Biochemist: The surface this antibody Fv covers belongs to a bacterial DUF503 domain-containing protein, and spans a basic helical stretch and neighbouring loops with acidic and aromatic residues. Numbering is sequential along each chain.

The target is MVLGICHLTIEMPEAHSLKEKRRVVRSLTERVRARFNVSIAEVADQDSWQVATVAFVCLSNSSRHVDDTMQTVIRFIEGNLQAGYLADVATEVMHLD

The starting antibody is VH: QVQLVQSGAEVKKPGSSVKVSCKASGGTFSGSSIHWVRQAPGQGLEWMGIINPSYGETYYNQRFKGRVTITADESTSTAYMELSSLRSEDTAVYYCAREYVSSGDYYYIDVWGQGTLVTVSS VL: DIVMTQTPLSLSVTPGQPASISCRSSQSLLDDDGDTDLHWYLQKPGQSPQLLIYEVSNRASGVPDRFSGSGSGTDFTLKISRVEAEDVGVYYCMQYEESPITFGQGTKLEIK

This is the structural model for those sequences.
């Protein structure tokens, strides 16, 4: 079994409160959950207004399928941010029992 | 349980600056944002700005453009508001207040400091 | 900036009678997830403001059930079903839909 892990850093220089940041992050994570079979959450910097660290994971028996899914989700995120921009992307593929 | 304890009243001359402190007692700021709000005698409440102490992020009401500086020291759980170029109309009680985020992700001010009277007189 | 307008600005009430305070915003306070960041504060004489109602209608801890909030969009109401002497003070609505945070002008409640 193959696990894909993606860490995303989103920068939102226009956010002026925690409320504004979490509105953007929640909208994004909900839209990803609605379209893709992945688990997604904000995993660090929860209290920062202008930085969100988001991760998602996907599971398959094929490393090509995992890679293709991650790239599709990344492109969706880039195209669907309501504010800010994707500042960093890090992916990892793990083979598990 | 968390209380915000502010520094004492001050009398200032026009053109000077004032720095008011706000210390968390019975807890810490712990990821909470701190607001500053003022109230002129017999008047309503006016929001001045906000700081996120953990990250040093600030945002100010444009009405005070360039005159307000909000800082924090998370290690002492203390926030500060400095107002420069004081005028007589800056005579007010200055409050710090804590932002609370409920389990339902509602954002509001739940705890207020006791207020600090700043009097600006010639 | 969102302008918050309260009416009336002053209210004199016989103890035991109801009171109603209106708050109107210059634009809708309904956000994308269906929340409305409209809150009510009471400032008793000589005291700091204290939270009364959060998110339109939720009573803060320790607030008697004679206080209720309602409304949506741009029109909001705070009601006191039976005014008591301890309710004297200035009531403020506050929006946190967008920065800067803004307050209504305040409504002074007095006992007749």
């Amino acid at each position: 079994m193959v696990l894909g892990i993606c860490h995303l850093t989103i920068e939102m220089p226009e956010a002026h409160s925690l409320k504004e940041k979490r509105r953007v992050v929640r909208s994004l994570t909900e839209r990803v959950r609605a379209r893709f079979n992945v688990s997604i959450a904000e995993v660090a910097d929860q209290d920062s207004w202008q930085v969100a660290t988001v991760a998602f994971v996907c599971l398959s028996n094929s490393s090509r399928h995992v890679d293709d899914t991650m790239q599709t989700v990344i492109r969706f995120i880039e195209g669907n941010l309501q504010a800010g921009y994707l500042a960093d992307v890090a992916t990892e593929v793990m083979h598990l029992d | 349980q968390v209380q915000l304890v502010q520094s004492g009243a001050e009398v200032k001359k026009p053109g000077s600056s004032v720095k008011v402190s706000c210390k968390a007692s019975g807890g810490t700021f712990s990821g909470s944002s701190i607001h500053w709000v003022r109230q002129a005698p017999g008047q309503g409440l006016e929001w001045m700005g906000i700081i996120n102490p953990s990250y040093g992020e600030t945002y100010y009401n444009q009405r005070f453009k360039g005159r307000v500086t909000i800082t924090a020291d998370e290690s002492t759980s203390t926030a500060y508001m400095e107002l420069s170029s004081l005028r007589s109309e800056d005579t007010a009680v200055y409050y710090c207040a804590r932002e609370y985020v409920s389990s339902g992700d509602y954002y509001y001010i739940d705890v207020w400091g006791q207020g600090t009277l700043v009097t600006v007189s010639s | 900036d969102i302008v918050m307008t309260q009416t009336p600005l002053s209210l004199s009430v016989t103890p035991g009678q109801p009171a109603s305070i209106s708050c109107r915003s210059s634009q809708s306070l309904l956000d994308d997830d269906g929340d409305t960041d409209l809150h009510w504060y009471l400032q008793k004489p000589g005291q700091s403001p204290q939270l009364l109602i959060y998110e339109v209608s939720n009573r803060a801890s320790g607030v008697p059930d004679r206080f209720s909030g309602s409304g949506s969009g741009t029109d909001f109401t705070l009601k006191i079903s039976r005014v008591e002497a301890e309710d004297v003070g200035v009531y403020y609505c506050m929006q946190y839909e967008e920065s800067p945070i803004t307050f209504g002008q305040g409504t002074k409640l007095e006992i007749k």

Structural biologist: The heavy-chain CDR-H2 lies against the target's Asp45 to Gln50 loop, while CDR-H3 and the light chain meet the helix from Leu18 to Arg26. Both the structures and the binding changes come from a computer model judging predicted interfaces, not from measurement.

Biochemist: With that antibody as the template, would heavy-chain N52E/Y59H/E99V plus light-chain D31W tighten or loosen the grip?

Structural biologist: Loosen it greatly, the model predicts. In the template, heavy-chain Asn52 hydrogen-bonds to the target's Asp47 backbone and rests against Trp49, while heavy-chain Tyr59 lies on target His16. A glutamate beside that acidic loop may be repelled, but the design has no reliable pose, and any of its mutations could contribute.

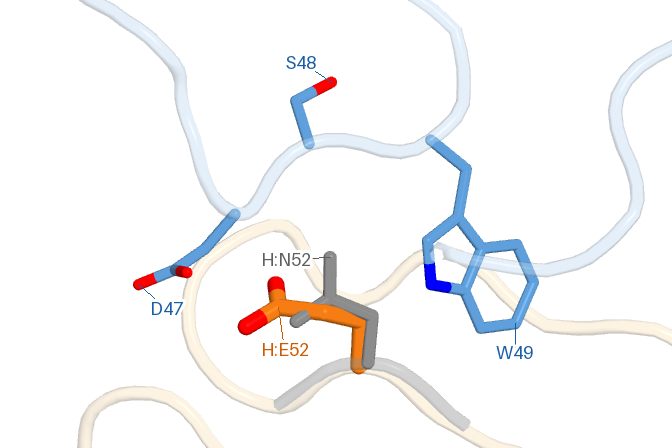
Heavy-chain N52E overlaid on the template's pose, with the old side chain gray, the new one orange, and target Asp47, Ser48 and Trp49 blue. Throughout, dashed lines are the polar contacts of just the one model drawn; the text goes by what most predictions agree on, which may be fewer bonds.

Biochemist: Does heavy-chain Y107E with light-chain E97Q make a better or a worse binder?

Structural biologist: Neither; predicted binding stays comparable, so the template stands. Heavy-chain Glu107 keeps the tyrosine's contact with target Leu18 and Lys19 and hydrogen-bonds to the Lys19 backbone. Light-chain Gln97 gives up salt bridges to target Lys19 and Arg23, and light-chain Tyr96 loses its backbone bond to Lys19. Light-chain Asp31 now pairs with that lysine, perhaps compensating.

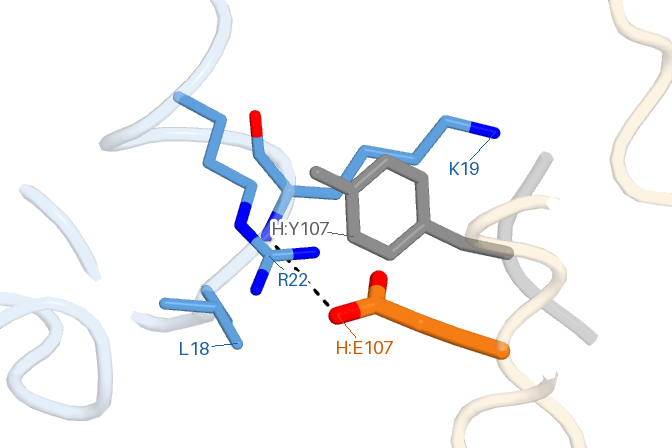
Heavy-chain Y107E beside target Leu18, Lys19 and Arg22.

Biochemist: How does binding shift, if at all, with heavy-chain Y55Q/V101Y?

Structural biologist: Downward, in the prediction. Heavy-chain Tyr55 hydrogen-bonds to target Asp45 and covers Asp47 and Ser48, whereas heavy-chain Val101 only grazes the helix. Losing the ring or crowding the helix could be responsible, but the new pose is too uncertain to tell.

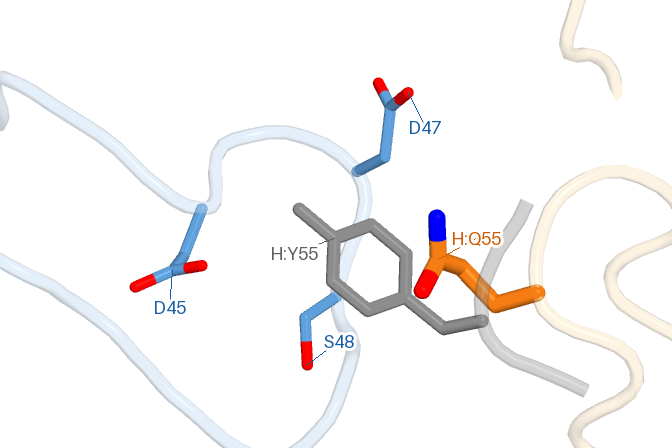
Heavy-chain Y55Q beside target Asp45, Asp47 and Ser48.

Biochemist: Would heavy-chain I50L/Y59L with light-chain D31I/S99T bind less well than the template?

Structural biologist: Yes, far less well, as modelled. Heavy-chain Ile50 and Tyr59 sit against target Trp49 and His16 respectively, while the light-chain positions are marginal. Leucines may fit those rings poorly despite being hydrophobic, though no dependable pose shows it.

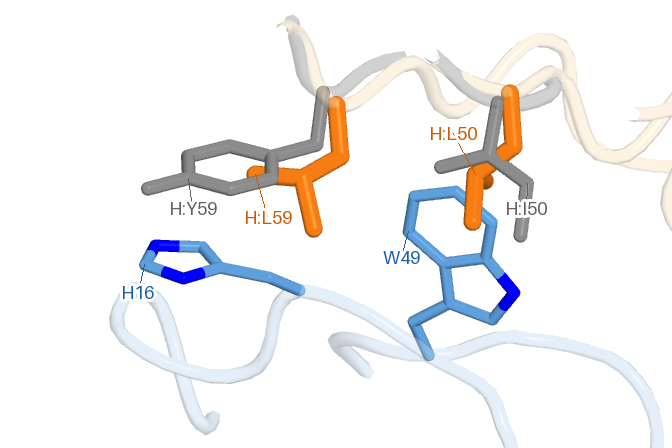
Heavy-chain I50L/Y59L overlaid on the template's pose, with target His16 and Trp49.

Biochemist: Is heavy-chain N52L/Y55A/S103A with light-chain E97D a poorer binder than the template?

Structural biologist: Yes, it is predicted to be poorer. Its placement is unclear, but leucine and alanine side chains cannot hydrogen-bond to the target's acidic loop as heavy-chain Asn52 and Tyr55 do, which is a plausible cost.

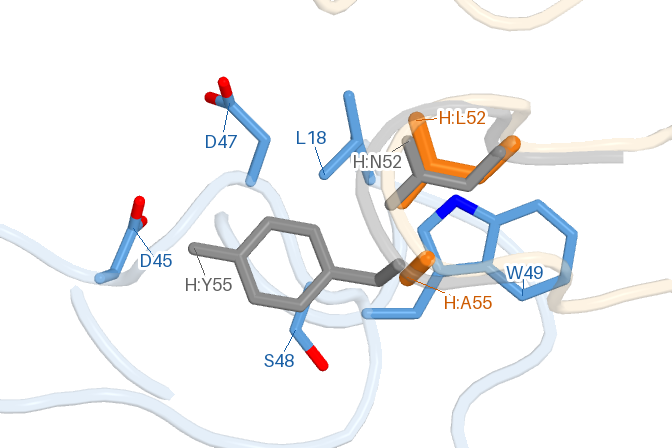
Heavy-chain N52L/Y55A near target Asp45, Asp47 and Trp49.

Biochemist: Would light-chain Y96R/E97D tighten or loosen the grip?

Structural biologist: Neither, by the model's estimate, so the template stays. Light-chain Arg96 loses the backbone bond to target Lys19, and the shorter light-chain Asp97 no longer bridges to Lys19 and Arg23. Meanwhile, heavy-chain Asp105 and Tyr107 engage target Arg22, and light-chain Asp31 pairs with Lys19. The helix's flexible basic side chains seem able to trade partners.

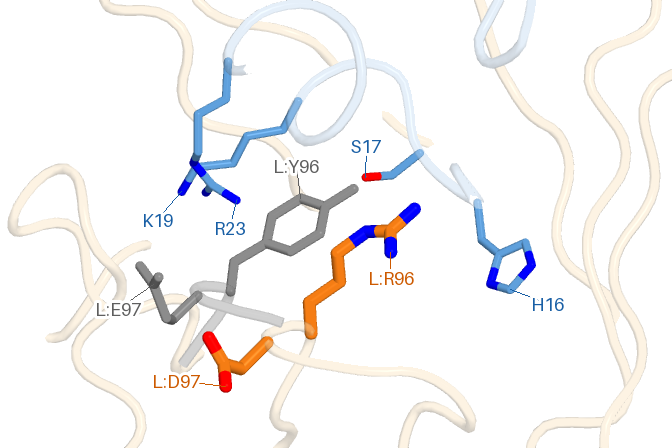
Light-chain Y96R/E97D near target Ser17, Lys19 and Arg23.

Biochemist: Does heavy-chain Y55E/E57R/T58N with light-chain Y96M make a better or a worse binder?

Structural biologist: A much worse one, the model says, with no trustworthy pose. Heavy-chain Glu57 normally hydrogen-bonds to target Ser48 and the backbone of Trp49 and Gln50. Arginine probably cannot replace that acceptor, and heavy-chain Glu55 would bring negative charge toward target Asp45 and Asp47.

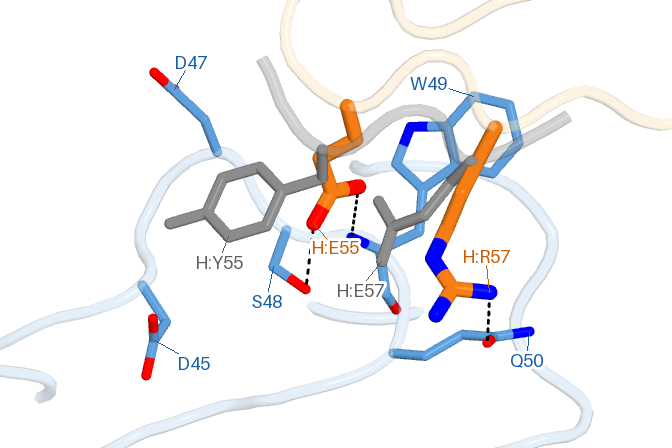
Heavy-chain Y55E/E57R beside target Asp45, Asp47, Ser48, Trp49 and Gln50.

Biochemist: How does binding shift, if at all, with heavy-chain S33F/Y55R?

Structural biologist: Sharply upward in the prediction, and this becomes the template. Where heavy-chain Ser33 only brushes target Trp49, phenylalanine nestles against both Leu18 and Trp49, spanning helix and loop. Heavy-chain Arg55 replaces the tyrosine's hydrogen bond with salt bridges to target Asp45 and Asp47. Heavy-chain Ser54 also gains a hydrogen bond to Asp47, and the backbones of heavy-chain Ser102 and Gly104 bond to target Arg22. Hydrophobic burial and charge pairing may both help, but their shares cannot be separated.

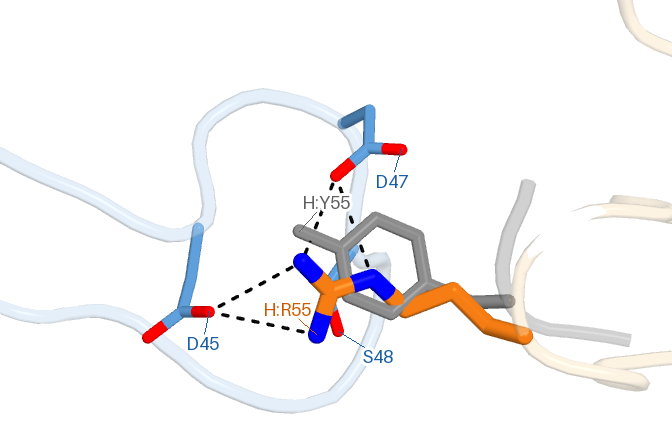
Heavy-chain Y55R beside target Asp45, Asp47 and Ser48.

Biochemist: Would heavy-chain F33A/R55Y bind less well than this new template?

Structural biologist: Yes, less well, as computed. Alanine loses target Leu18 and scarcely reaches Trp49, and tyrosine trades the salt bridges for its old hydrogen bond. The new bonds from heavy-chain Ser54, Ser102 and Gly104 vanish too. A bridge from heavy-chain Asp105 to target Arg22 appears, but apparently cannot compensate.

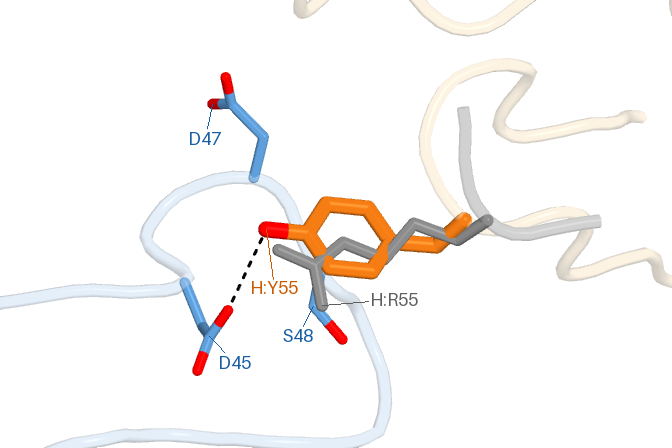
Heavy-chain R55Y beside target Asp45, Asp47 and Ser48.

Biochemist: Is heavy-chain E57L/S103Y a poorer binder than the template?

Structural biologist: Yes, far poorer by prediction. Leucine cannot make the glutamate's hydrogen bonds to the target loop, which I suspect is the main cost. Without a credible pose, though, I cannot exclude crowding by heavy-chain Tyr103, where serine just skims target Arg22.

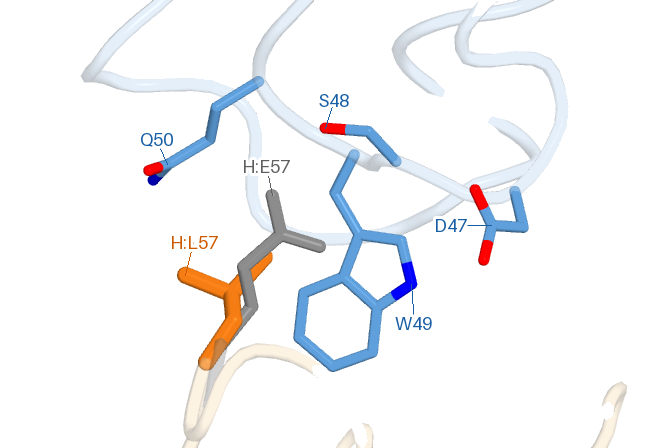
Heavy-chain E57L overlaid on the template's pose, with target Ser48, Trp49 and Gln50.

Biochemist: Would heavy-chain N52L/R55Y/E57D/G104S tighten or loosen the grip?

Structural biologist: Loosen it greatly, the model predicts, leaving the pose unsettled. The design removes heavy-chain Asn52 and Arg55, both partners of target Asp47, and heavy-chain Asp57 may be too short to reach the loop backbone. Replacing heavy-chain Gly104 could also disturb its backbone bond to target Arg22.

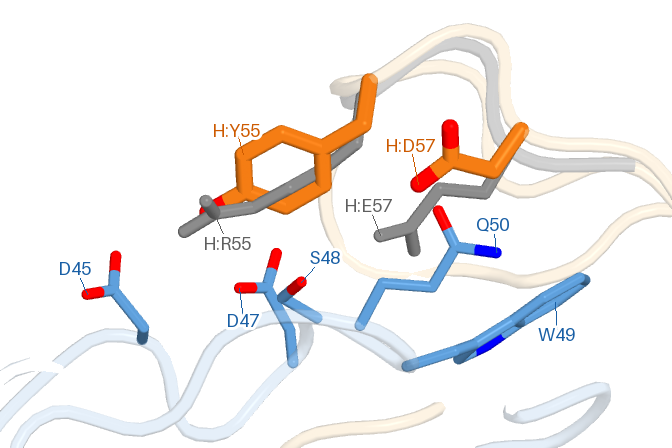
Heavy-chain R55Y/E57D overlaid on the template's pose, with target Asp45, Asp47, Ser48 and Trp49.

Biochemist: Does heavy-chain F33A/R55D/E57D with light-chain E97D make a better or a worse binder?

Structural biologist: A much worse binder is expected. No convincing pose emerges, but the template's contacts suggest why: the ring against target Leu18 and Trp49 is gone, an acid replaces the arginine facing Asp45 and Asp47, and both bonding glutamates are shortened.

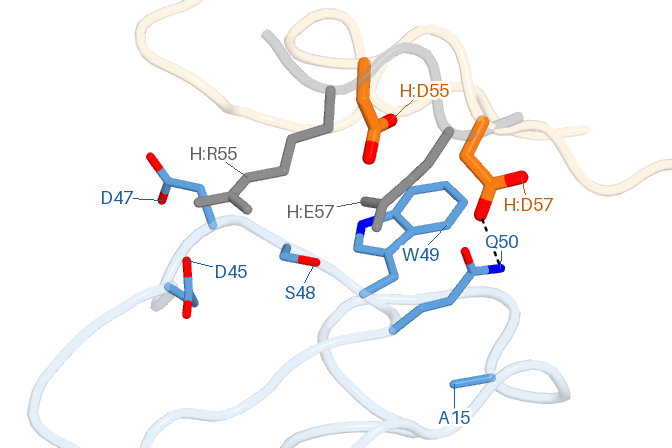
Heavy-chain R55D/E57D near target Asp45, Asp47, Ser48 and Trp49.

Biochemist: How does binding shift, if at all, with heavy-chain Y107W and light-chain S99Q?

Structural biologist: It hardly shifts in the model, and the template stays. Tryptophan lies against target Leu18, Lys19 and Arg22 but lacks the tyrosine's hydrogen bond to Arg22. Light-chain Gln99 bonds to the target's His16 backbone, while light-chain Asp31 loses its bridge to Lys19. Gains and losses seem to cancel.

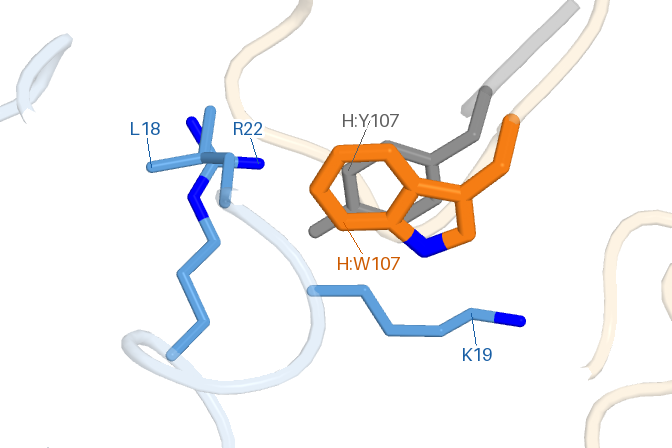
Heavy-chain Y107W beside target Leu18, Lys19 and Arg22.

Biochemist: Would heavy-chain T58K/S103K with light-chain D35N/I101L bind less well than the template?

Structural biologist: No, it is predicted to bind better, and it becomes the template. Heavy-chain Lys58 and Lys103 only graze target Trp49 and Arg22 respectively, like the residues they replace, and neither light-chain position touches the target consistently. The contacts do not explain this gain.

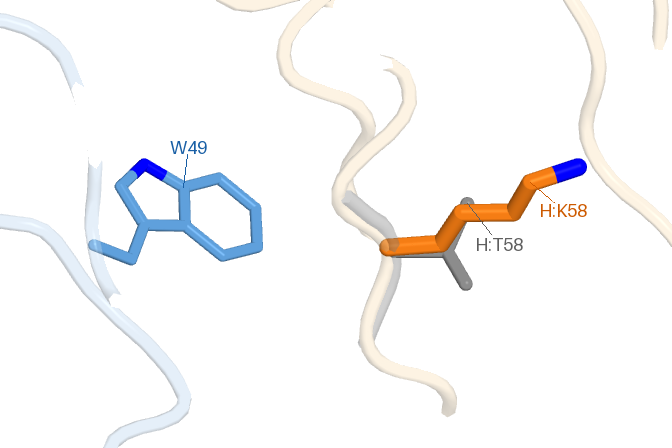
Heavy-chain T58K near target Trp49.

Biochemist: Is heavy-chain Y59Q/D105E a poorer binder than that template?

Structural biologist: Yes, poorer, as modelled. Heavy-chain Gln59 still meets target His16, and heavy-chain Glu105 keeps the salt bridge to Arg26 while leaning on Arg22. However, heavy-chain Gly104 loses its backbone bond to Arg22. The longer acid may disturb that arginine, or glutamine may cover His16 less well than a ring does.

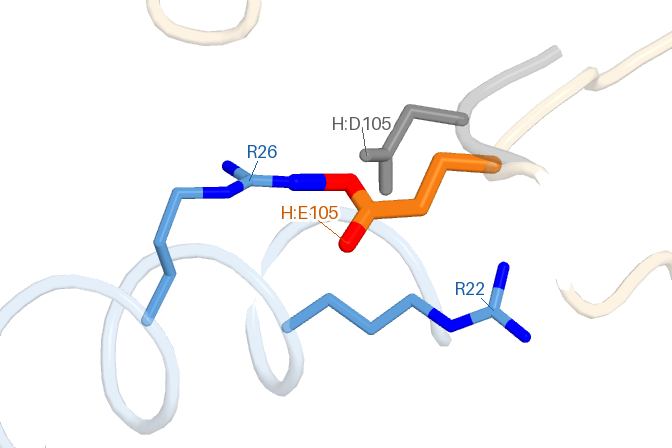
Heavy-chain D105E beside target Arg22 and Arg26.

Biochemist: Which design is best overall?

Structural biologist: The one carrying heavy-chain S33F/Y55R/T58K/S103K and light-chain D35N/I101L. It is predicted to bind far better than the start, with moderate confidence in its interface.

Its sequence is VH: QVQLVQSGAEVKKPGSSVKVSCKASGGTFSGSFIHWVRQAPGQGLEWMGIINPSRGEKYYNQRFKGRVTITADESTSTAYMELSSLRSEDTAVYYCAREYVSKGDYYYIDVWGQGTLVTVSS VL: DIVMTQTPLSLSVTPGQPASISCRSSQSLLDDDGNTDLHWYLQKPGQSPQLLIYEVSNRASGVPDRFSGSGSGTDFTLKISRVEAEDVGVYYCMQYEESPLTFGQGTKLEIK

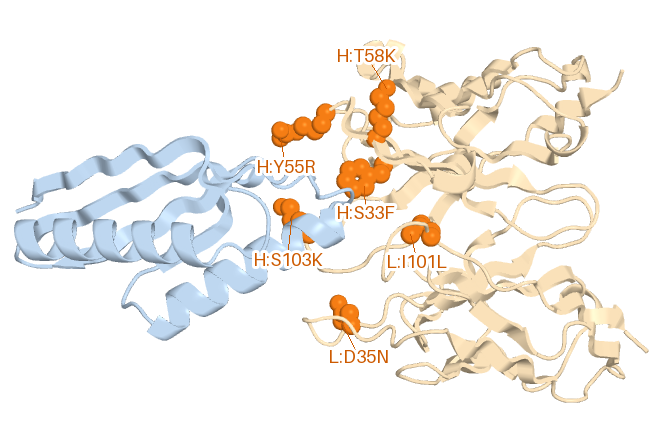
The final complex, with the target pale blue, the antibody pale orange, and side chains that differ from the start as orange spheres.

Biochemist: So what does this target want from a binder?

Structural biologist: On the heavy chain, the predictions favor phenylalanine at 33 against target Leu18 and Trp49, together with arginine at 55 facing Asp45 and Asp47. They favor keeping heavy-chain Asn52 and Glu57 to hydrogen-bond with that loop, and heavy-chain Ile50 and Tyr59 against target Trp49 and His16.

The target's Lys19, Arg23 and Arg26 suit acidic partners: light-chain Asp31, Asp33, Asp37 and Glu97, and heavy-chain Asp105. The CDR-H3 backbone holds target Arg22. This side looks more forgiving, tolerating changes at heavy-chain 107 and light-chain 96 and 97.

The predictions argue against an acid at heavy-chain 55 and against replacing heavy-chain Asn52, Tyr59 or Glu57, the last even with aspartate. Those mutations always come with others, so each warning is an inference.